# Nanobody design against a bacterial KTSC domain-containing protein

Target, a KTSC domain-containing protein from bacteria: MQRRHTDVYVSRSERYAIGIEEVGGSFYVSFPVSNSLCDYEEFYTITAAQFAAFRANPAAALPFVNACRRHEHDDLLVYPPGSQRGIPS

Starting nanobody, numbered sequentially rather than by an antibody scheme: EVQLVESGGGLVQPGGSLRLSCAASGFSLSSRYFIGWVRRAPGKGEELVAYILPRFGVTWYADSVKGRFTISADISKNTAYLQMNSLRVEDTAVYYCARDGDTLEGDLIWEYWGQGTLVTVSS

Structure prediction before any mutation:
């Protein structure tokens, strides 16, 4: 068994997801980023209350997602950025 | 086959309490499906009252019921509950238990529905 990030909501137009890390029981927001080497996802830990509110009204998540894209919530990153941090794609 | 069977509705005075049950079969509440209570009153359409993600204990409540209603689940009995306290006349509705589908994009979509149980709040 492996660590599982399972999306429960995906916005194709705004290019982000909300989901559950099933092994630890935590919740996340994620979005794709790109650098010159690869494409990958940034995952941000959110609270159960945020997850519940965002699933009930996904539009409410967008200000938070955009703040993450502006690096205003780096303390919530699941995986710290490397030296070649990607740009939101 | 997925089935949801509600029970516990009835007639109650304002300020009273009722507990609704939703017995699930054809899937496990230990899965990652959302279970919701949706109510339908004349002229009001559907209102999502509360939901639970039983495996993770995540709950959500509409503002109209916060502090008065509590959603819960007993995974061992494969049953969800809605404890309704401090009932008001405006809570009168048919209450449906529902499970979400697999669709990820957009609002929560309730794919499977029970038959509904009538709650009447009247003096």
């Amino acid at each position: 068994m492996q660590r599982r990030h399972t999306d429960v909501y995906v916005s194709r137009s705004e290019r982000y997801a909300i989901g559950i890390e099933e092994v630890g029981g935590s919740f996340y927001v994620s979005f794709p980023v790109s650098n010159s080497l690869c494409d990958y996802e940034e995952f941000y830990t959110i609270t159960a209350a945020q997850f519940a509110a965002f699933r009930a009204n996904p539009a409410a998540a967008l200000p938070f997602v955009n703040a993450c894209r502006r690096h205003e919530h780096d303390d919530l990153l699941v995986y710290p950025p490397g030296s070649q941090r990607g740009i939101p794609s | 086959e997925v089935q949801l069977v509600e029970s516990g509705g009835g007639l109650v005075q304002p300020g009273g309490s009722l507990r609704l049950s939703c017995a699930a079969s054809g899937f496990s509440l230990s899965s990652r499906y959302f279970i919701g209570w949706v109510r339908r009153a004349p002229g009001k359409g559907e209102e999502l009252v509360a939901y639970i993600l039983p495996r993770f204990g995540v709950t959500w409540y509409a503002d109209s019921v916060k502090g008065r209603f509590t959603i819960s689940a007993d995974i061992s009995k494969n049953t969800a509950y809605l404890q309704m306290n401090s009932l008001r006349v405006e809570d009168t509705a048919v209450y449906y238990c529902a499970r979400d589908g697999d669709t990820l994009e957009g609002d929560l979509i309730w794919e499977y529905w029970g038959q509904g149980t009538l709650v009447t709040v009247s003096s």

All structures and changes in binding described here are computed predictions, not measurements.

Variant 1. F34→Y, in the binder's CDR1, sharply decreases predicted affinity. The phenylalanine lies against target F51 and R55, whereas the tyrosine variant cannot be placed reliably on the target. Since the only addition is a hydroxyl, the site may lack either room for that group or a hydrogen-bond partner for it. F34 stays.

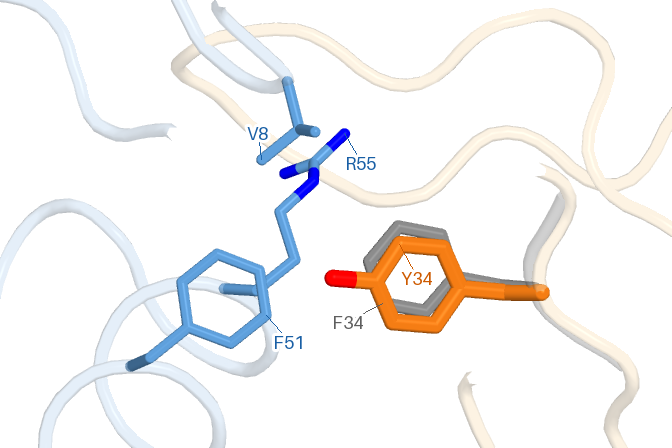
F34→Y overlaid on the earlier design's pose beside target V8, F51 and R55, with the old side chain gray, the new one orange and target residues blue. Dashes in these pictures mark polar contacts in a single prediction; the text goes by what most predictions agree on, which may be fewer bonds.

Variant 2. With R55→Y in CDR2, the modelled interface deteriorates. Binder R55 forms a salt bridge with target E22, and the neutral tyrosine finds no lasting contact to replace it. Binder F56 also loses target G25, and binder L104 loses target V10. The missing charge pair is the simplest explanation, and the arginine is kept.

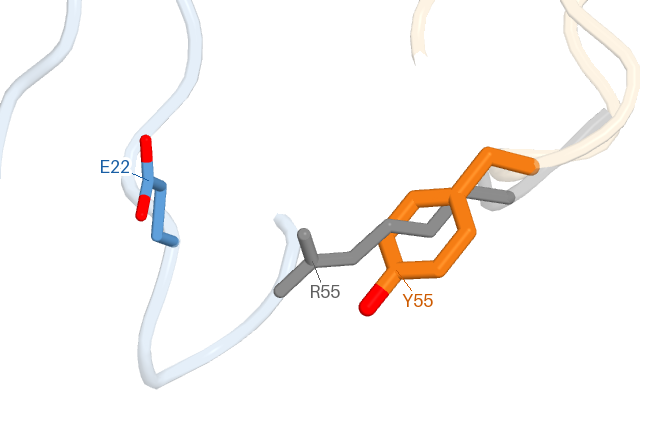
Binder mutation R55→Y beside target E22.

Variant 3. Y51→H in CDR2 leaves predicted affinity about the same. Like tyrosine, histidine hydrogen-bonds to the backbone of target A52 and covers A52 and A56, so either polar ring appears to suit this helix. Elsewhere, gains such as a salt bridge from binder D100 to target R55 may offset losses such as the backbone hydrogen bond from binder L104 to target V10. The mutation is not adopted.

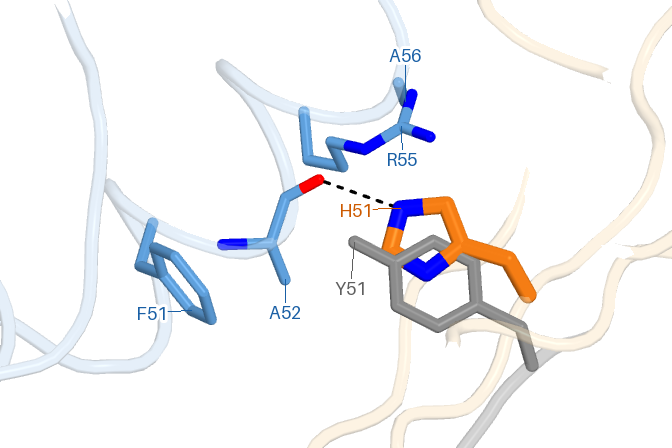
Y51→H with target F51, A52, R55 and A56.

Variant 4. L108→K in CDR3 makes no appreciable difference to predicted affinity. Leucine rests against target R55, while lysine, which shares that residue's positive charge, has no stable partner. Target R55 instead meets binder Y51 and forms a salt bridge with binder D100, which may compensate. The starting sequence remains the best design so far.

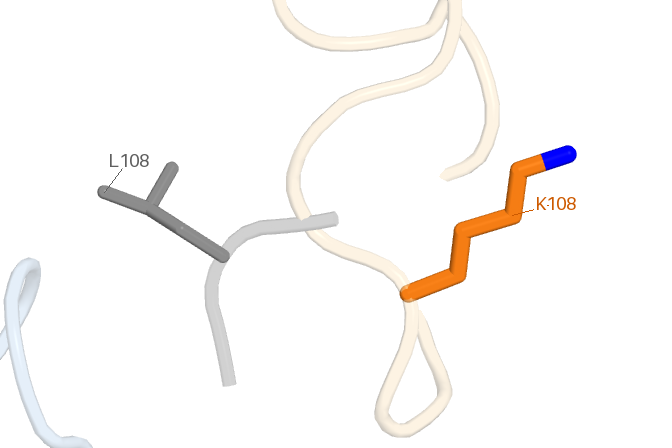
L108→K with the old binder overlaid on the new pose and no target residue near enough to show.

Variant 5. Predicted affinity decreases with R32→Y in CDR1. The arginine touches only target T6; tyrosine keeps that contact, reaches target I20 and E22, and hydrogen-bonds to E22. Binder Y51 also gains a hydrogen bond to the backbone of target A56, while binder F56 loses target G25. These mostly added contacts do not explain the decrease, and R32 is retained.

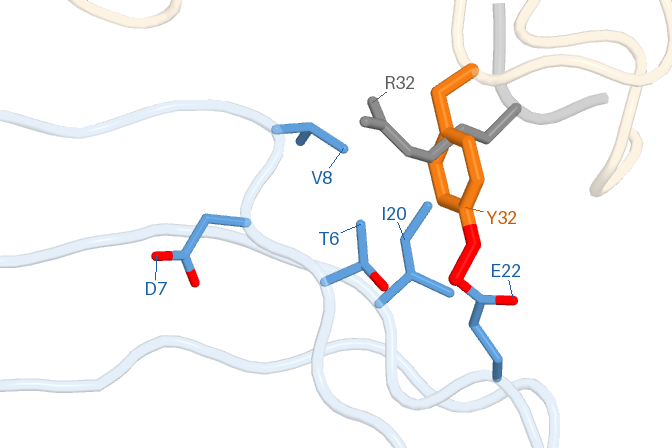
R32→Y with target T6, D7, V8, I20 and E22.

Variant 6. R55→I in CDR2 decreases predicted affinity. Isoleucine cannot form the salt bridge to target E22 and makes no persistent contact of its own, and binder L104 again loses its packing against target V10. An aromatic and an aliphatic replacement have now both fallen short, suggesting that this position needs its positive charge. Binder R55 stays.

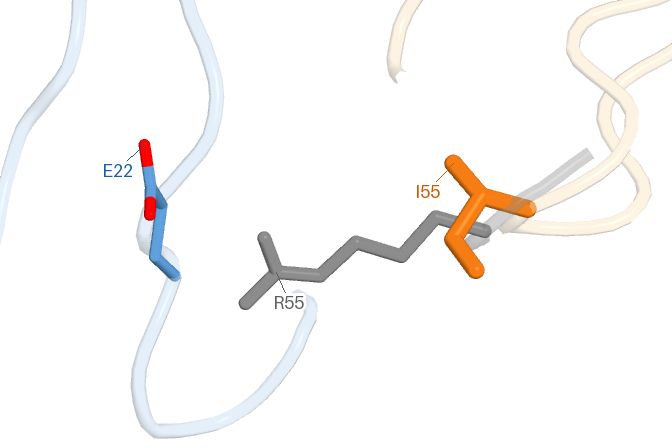
Binder mutation R55→I beside target E22.

Variant 7. The modelled interface improves with L104→I in CDR3. Both residues lie against target V8 and V10 and make a backbone-to-backbone hydrogen bond with V10, so the contacts alone do not explain the gain. Isoleucine is branched at the beta carbon and favors an extended backbone, which may suit pairing with this target strand. The variant becomes the best design so far.

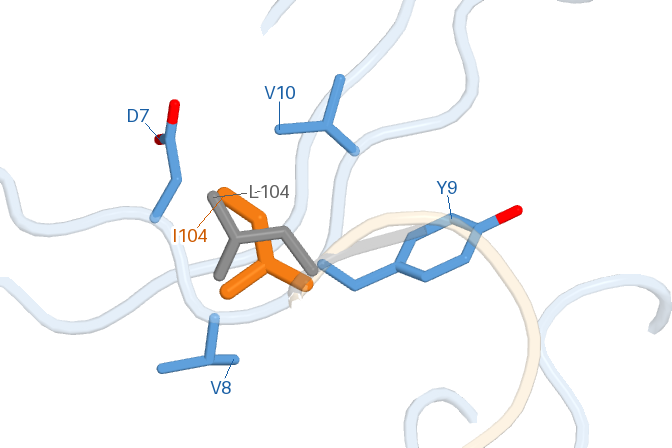
L104→I with target D7, V8, Y9 and V10.

Variant 8. V58→M in CDR2 causes a large decrease in predicted affinity. Methionine meets the same target residues as valine, F27, F51 and A52, but binder Y51 no longer rests on A52. The patch is hydrophobic, yet it probably fits a compact side chain, and a longer one may disturb its neighbors. V58 is kept.

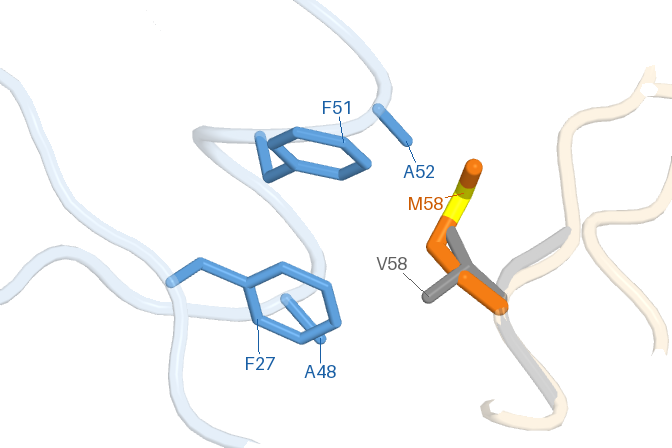
V58→M with target F27, A48, F51 and A52.

Variant 9. With I104→G in CDR3, the modelled interface deteriorates greatly. Isoleucine covers target V8 and V10 and pairs with the V10 backbone, whereas glycine only grazes V8, Y9 and V10. The backbone hydrogen bond disappears even though glycine could make it, which suggests that the side chain helps hold the loop against the strand. I104 stays.

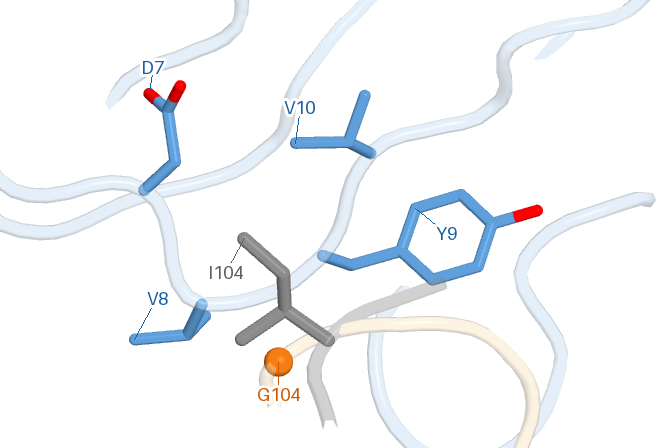
I104→G with target D7, V8, Y9 and V10.

Variant 10. L108→W in CDR3 increases predicted affinity. Tryptophan lies against target R55, as leucine does, but its broad ring offers more surface and could make a cation–π interaction with the arginine. Binder F34 also gains contact with target V8, while the backbone of binder G106 gives up a hydrogen bond to target R55. W108 joins I104 in the best design so far.

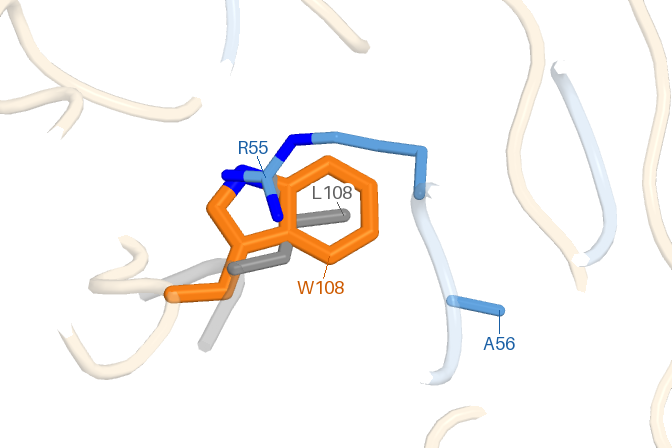
L108→W with target R55 and A56.

Variant 11. Predicted affinity is essentially unchanged by F56→Y in CDR2. Phenylalanine contacts target I20, G25 and F27; tyrosine keeps I20 and F27, loses G25 and hydrogen-bonds to target E22. A backbone hydrogen bond also appears between binder G106 and target V10. The new bonds bring no net benefit, perhaps because polar groups must shed water to form them, and F56 is retained.

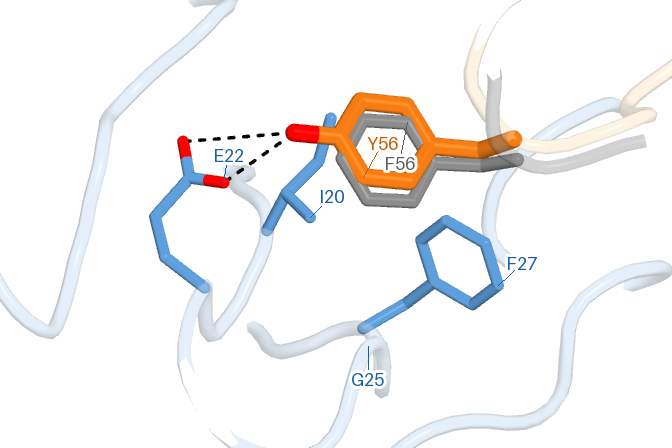
F56→Y with target I20, E22, G25 and F27.

Variant 12. After L53→F in CDR2, the modelled interface is about as good as before. Leucine touches target F51 in the best design so far, and phenylalanine extends to target I20 as well. Binder F34 loses target V8, however, so the larger residue may simply trade one hydrophobic contact for another. The mutation is not carried forward.

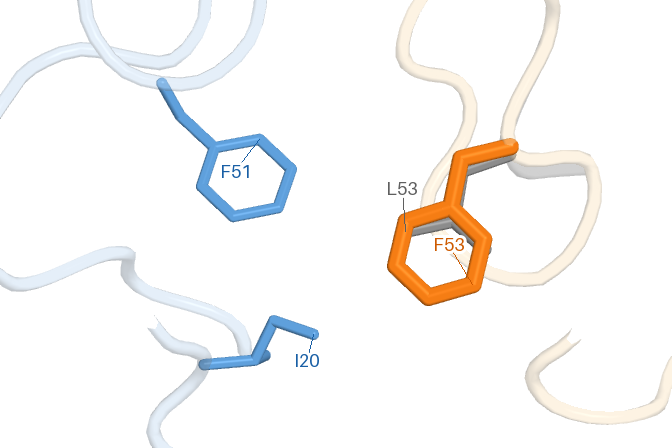
L53→F with target I20 and F51.

Variant 13. W108→R in CDR3 decreases predicted affinity steeply. The ring that lies against target R55 is gone, and the new arginine settles on nothing in the target. A salt bridge forms between binder D100 and target R55 but does not rescue the variant. Lost aromatic packing is the likely cause, possibly compounded by repulsion between the two arginines, and W108 stays.

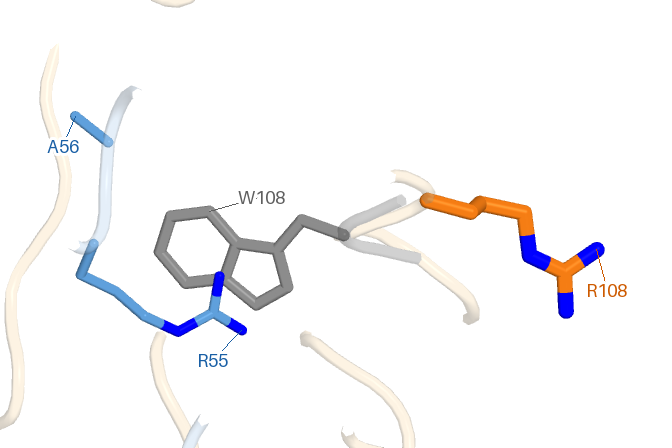
W108→R with target R55 and A56.

Variant 14. The modelled interface deteriorates severely with F34→D in CDR1. Aspartate forms a salt bridge with target R55 but gives up the phenylalanine's packing against target V8, F51 and R55. Taken with the tyrosine result, this suggests that the site needs a closely fitting nonpolar group, for which a complementary charge is a poor substitute. F34 is kept.

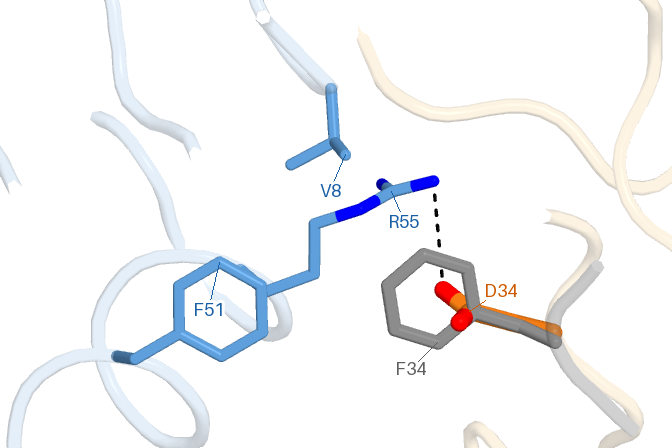
F34→D with target V8, F51 and R55.

Variant 15. V58→K in CDR2 greatly decreases predicted affinity. Valine sits among target F27, F51 and A52, while the lysine variant has no dependable binding arrangement from which to read contacts. Lysine is long, like methionine, and would also bring a charge into a nonpolar patch. Both results point toward a short hydrophobic residue, and V58 remains.

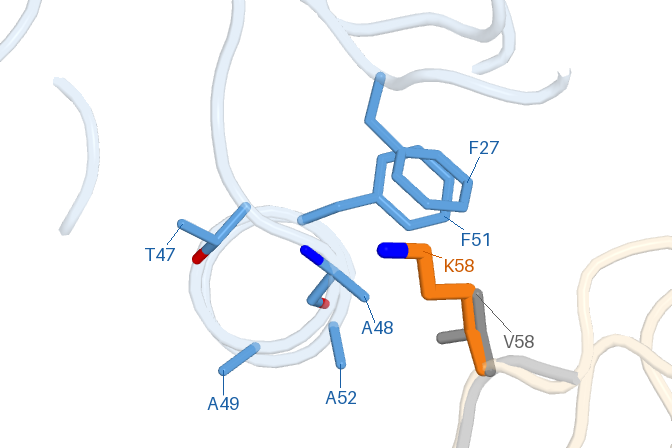
V58→K overlaid on the earlier design's pose, with target F27, T47, A48, A49, F51 and A52.

Variant 16. With T59→F in CDR2, predicted affinity holds roughly level. Threonine and phenylalanine both merely brush target A52, so the added ring appears to find no useful surface. Binder G106 gains a backbone hydrogen bond with target V10, to no evident advantage. The mutation is left out.

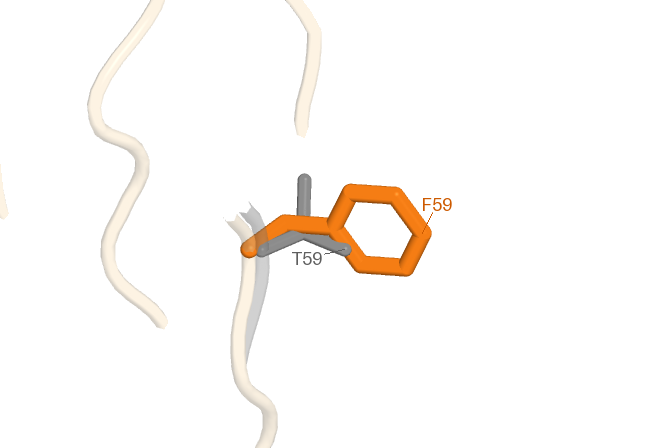
T59→F, with no target residue near enough to show.

Variant 17. W108→I in CDR3 makes the modelled interface deteriorate. Isoleucine still touches target R55, and the backbone of binder G106 regains its hydrogen bond to that residue. However, binder F34 loses target V8 and binder I104 loses target D7. Tryptophan may therefore both cover the arginine better and support nearby contacts with the strand, and it is retained.

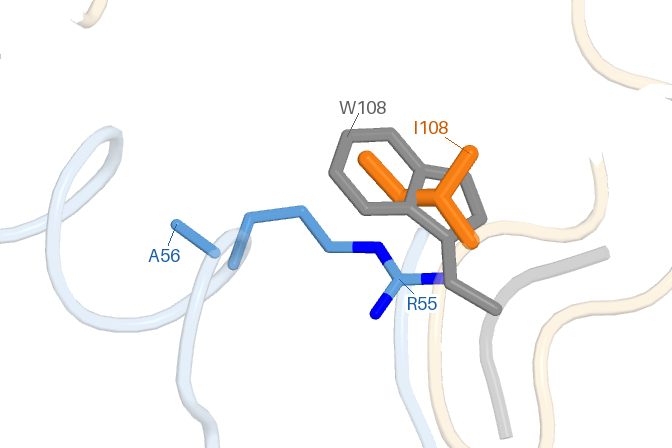
W108→I with target R55 and A56.

Variant 18. I104→G in CDR3, now made alongside W108, again decreases predicted affinity by a wide margin. Packing against target D7, V8 and V10 and the backbone hydrogen bond with V10 give way to faint contact with V8, Y9 and V10. The tryptophan does not appear to make this side chain dispensable, and I104 stays.

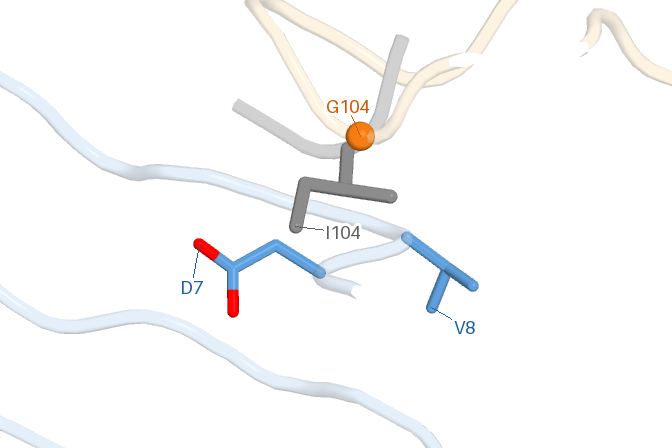
I104→G with the old binder overlaid on the new pose, beside target D7 and V8.

The best design overall carries L104→I/L108→W. Its predicted affinity is much higher than that of the starting nanobody, and its interface is modelled with confidence.

Final sequence: EVQLVESGGGLVQPGGSLRLSCAASGFSLSSRYFIGWVRRAPGKGEELVAYILPRFGVTWYADSVKGRFTISADISKNTAYLQMNSLRVEDTAVYYCARDGDTIEGDWIWEYWGQGTLVTVSS

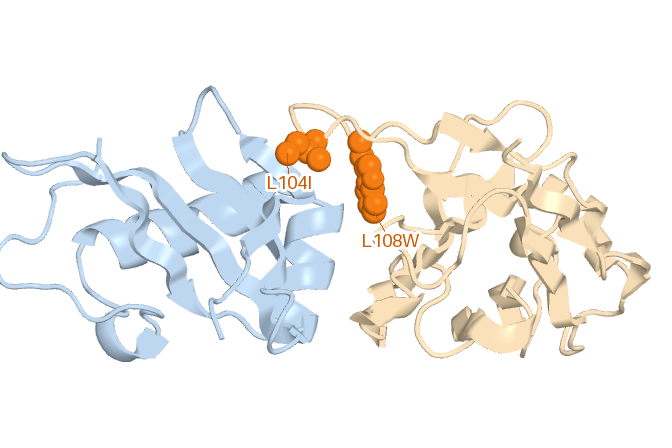
The whole final complex, with the target pale blue, the binder pale orange and the side chains of L104→I/L108→W as orange spheres.

The predictions favor a binder that holds both the target strand around V8 and V10 and the target helix around F51 and R55. In CDR3, they favor isoleucine at 104, whose side chain covers the strand while its backbone pairs with target V10, and tryptophan at 108, whose large aromatic face lies against target R55. Glycine at 104 and arginine at 108 are very costly, and isoleucine at 108 also falls short of tryptophan.

Around target F51, the predictions favor nonpolar side chains of a particular size: phenylalanine at binder position 34 and valine at 58. Avoid a hydroxyl or an acid at 34, and a long or charged side chain at 58. Binder R55 is best kept for its salt bridge with target E22, and arginine is preferred to tyrosine at 32, for reasons that remain unclear. Binder W60, against target A52 and A56, and binder E105, paired with target R12, also belong to the modelled interface, but their preferences are untested.

There is more latitude at binder positions 51, 53, 56 and 59, which individually accept histidine, phenylalanine, tyrosine and phenylalanine, respectively, with little change in predicted affinity. Overall, the predictions favor refining the shape of side chains that already meet the target over adding hydrogen bonds or trading packing for a new salt bridge.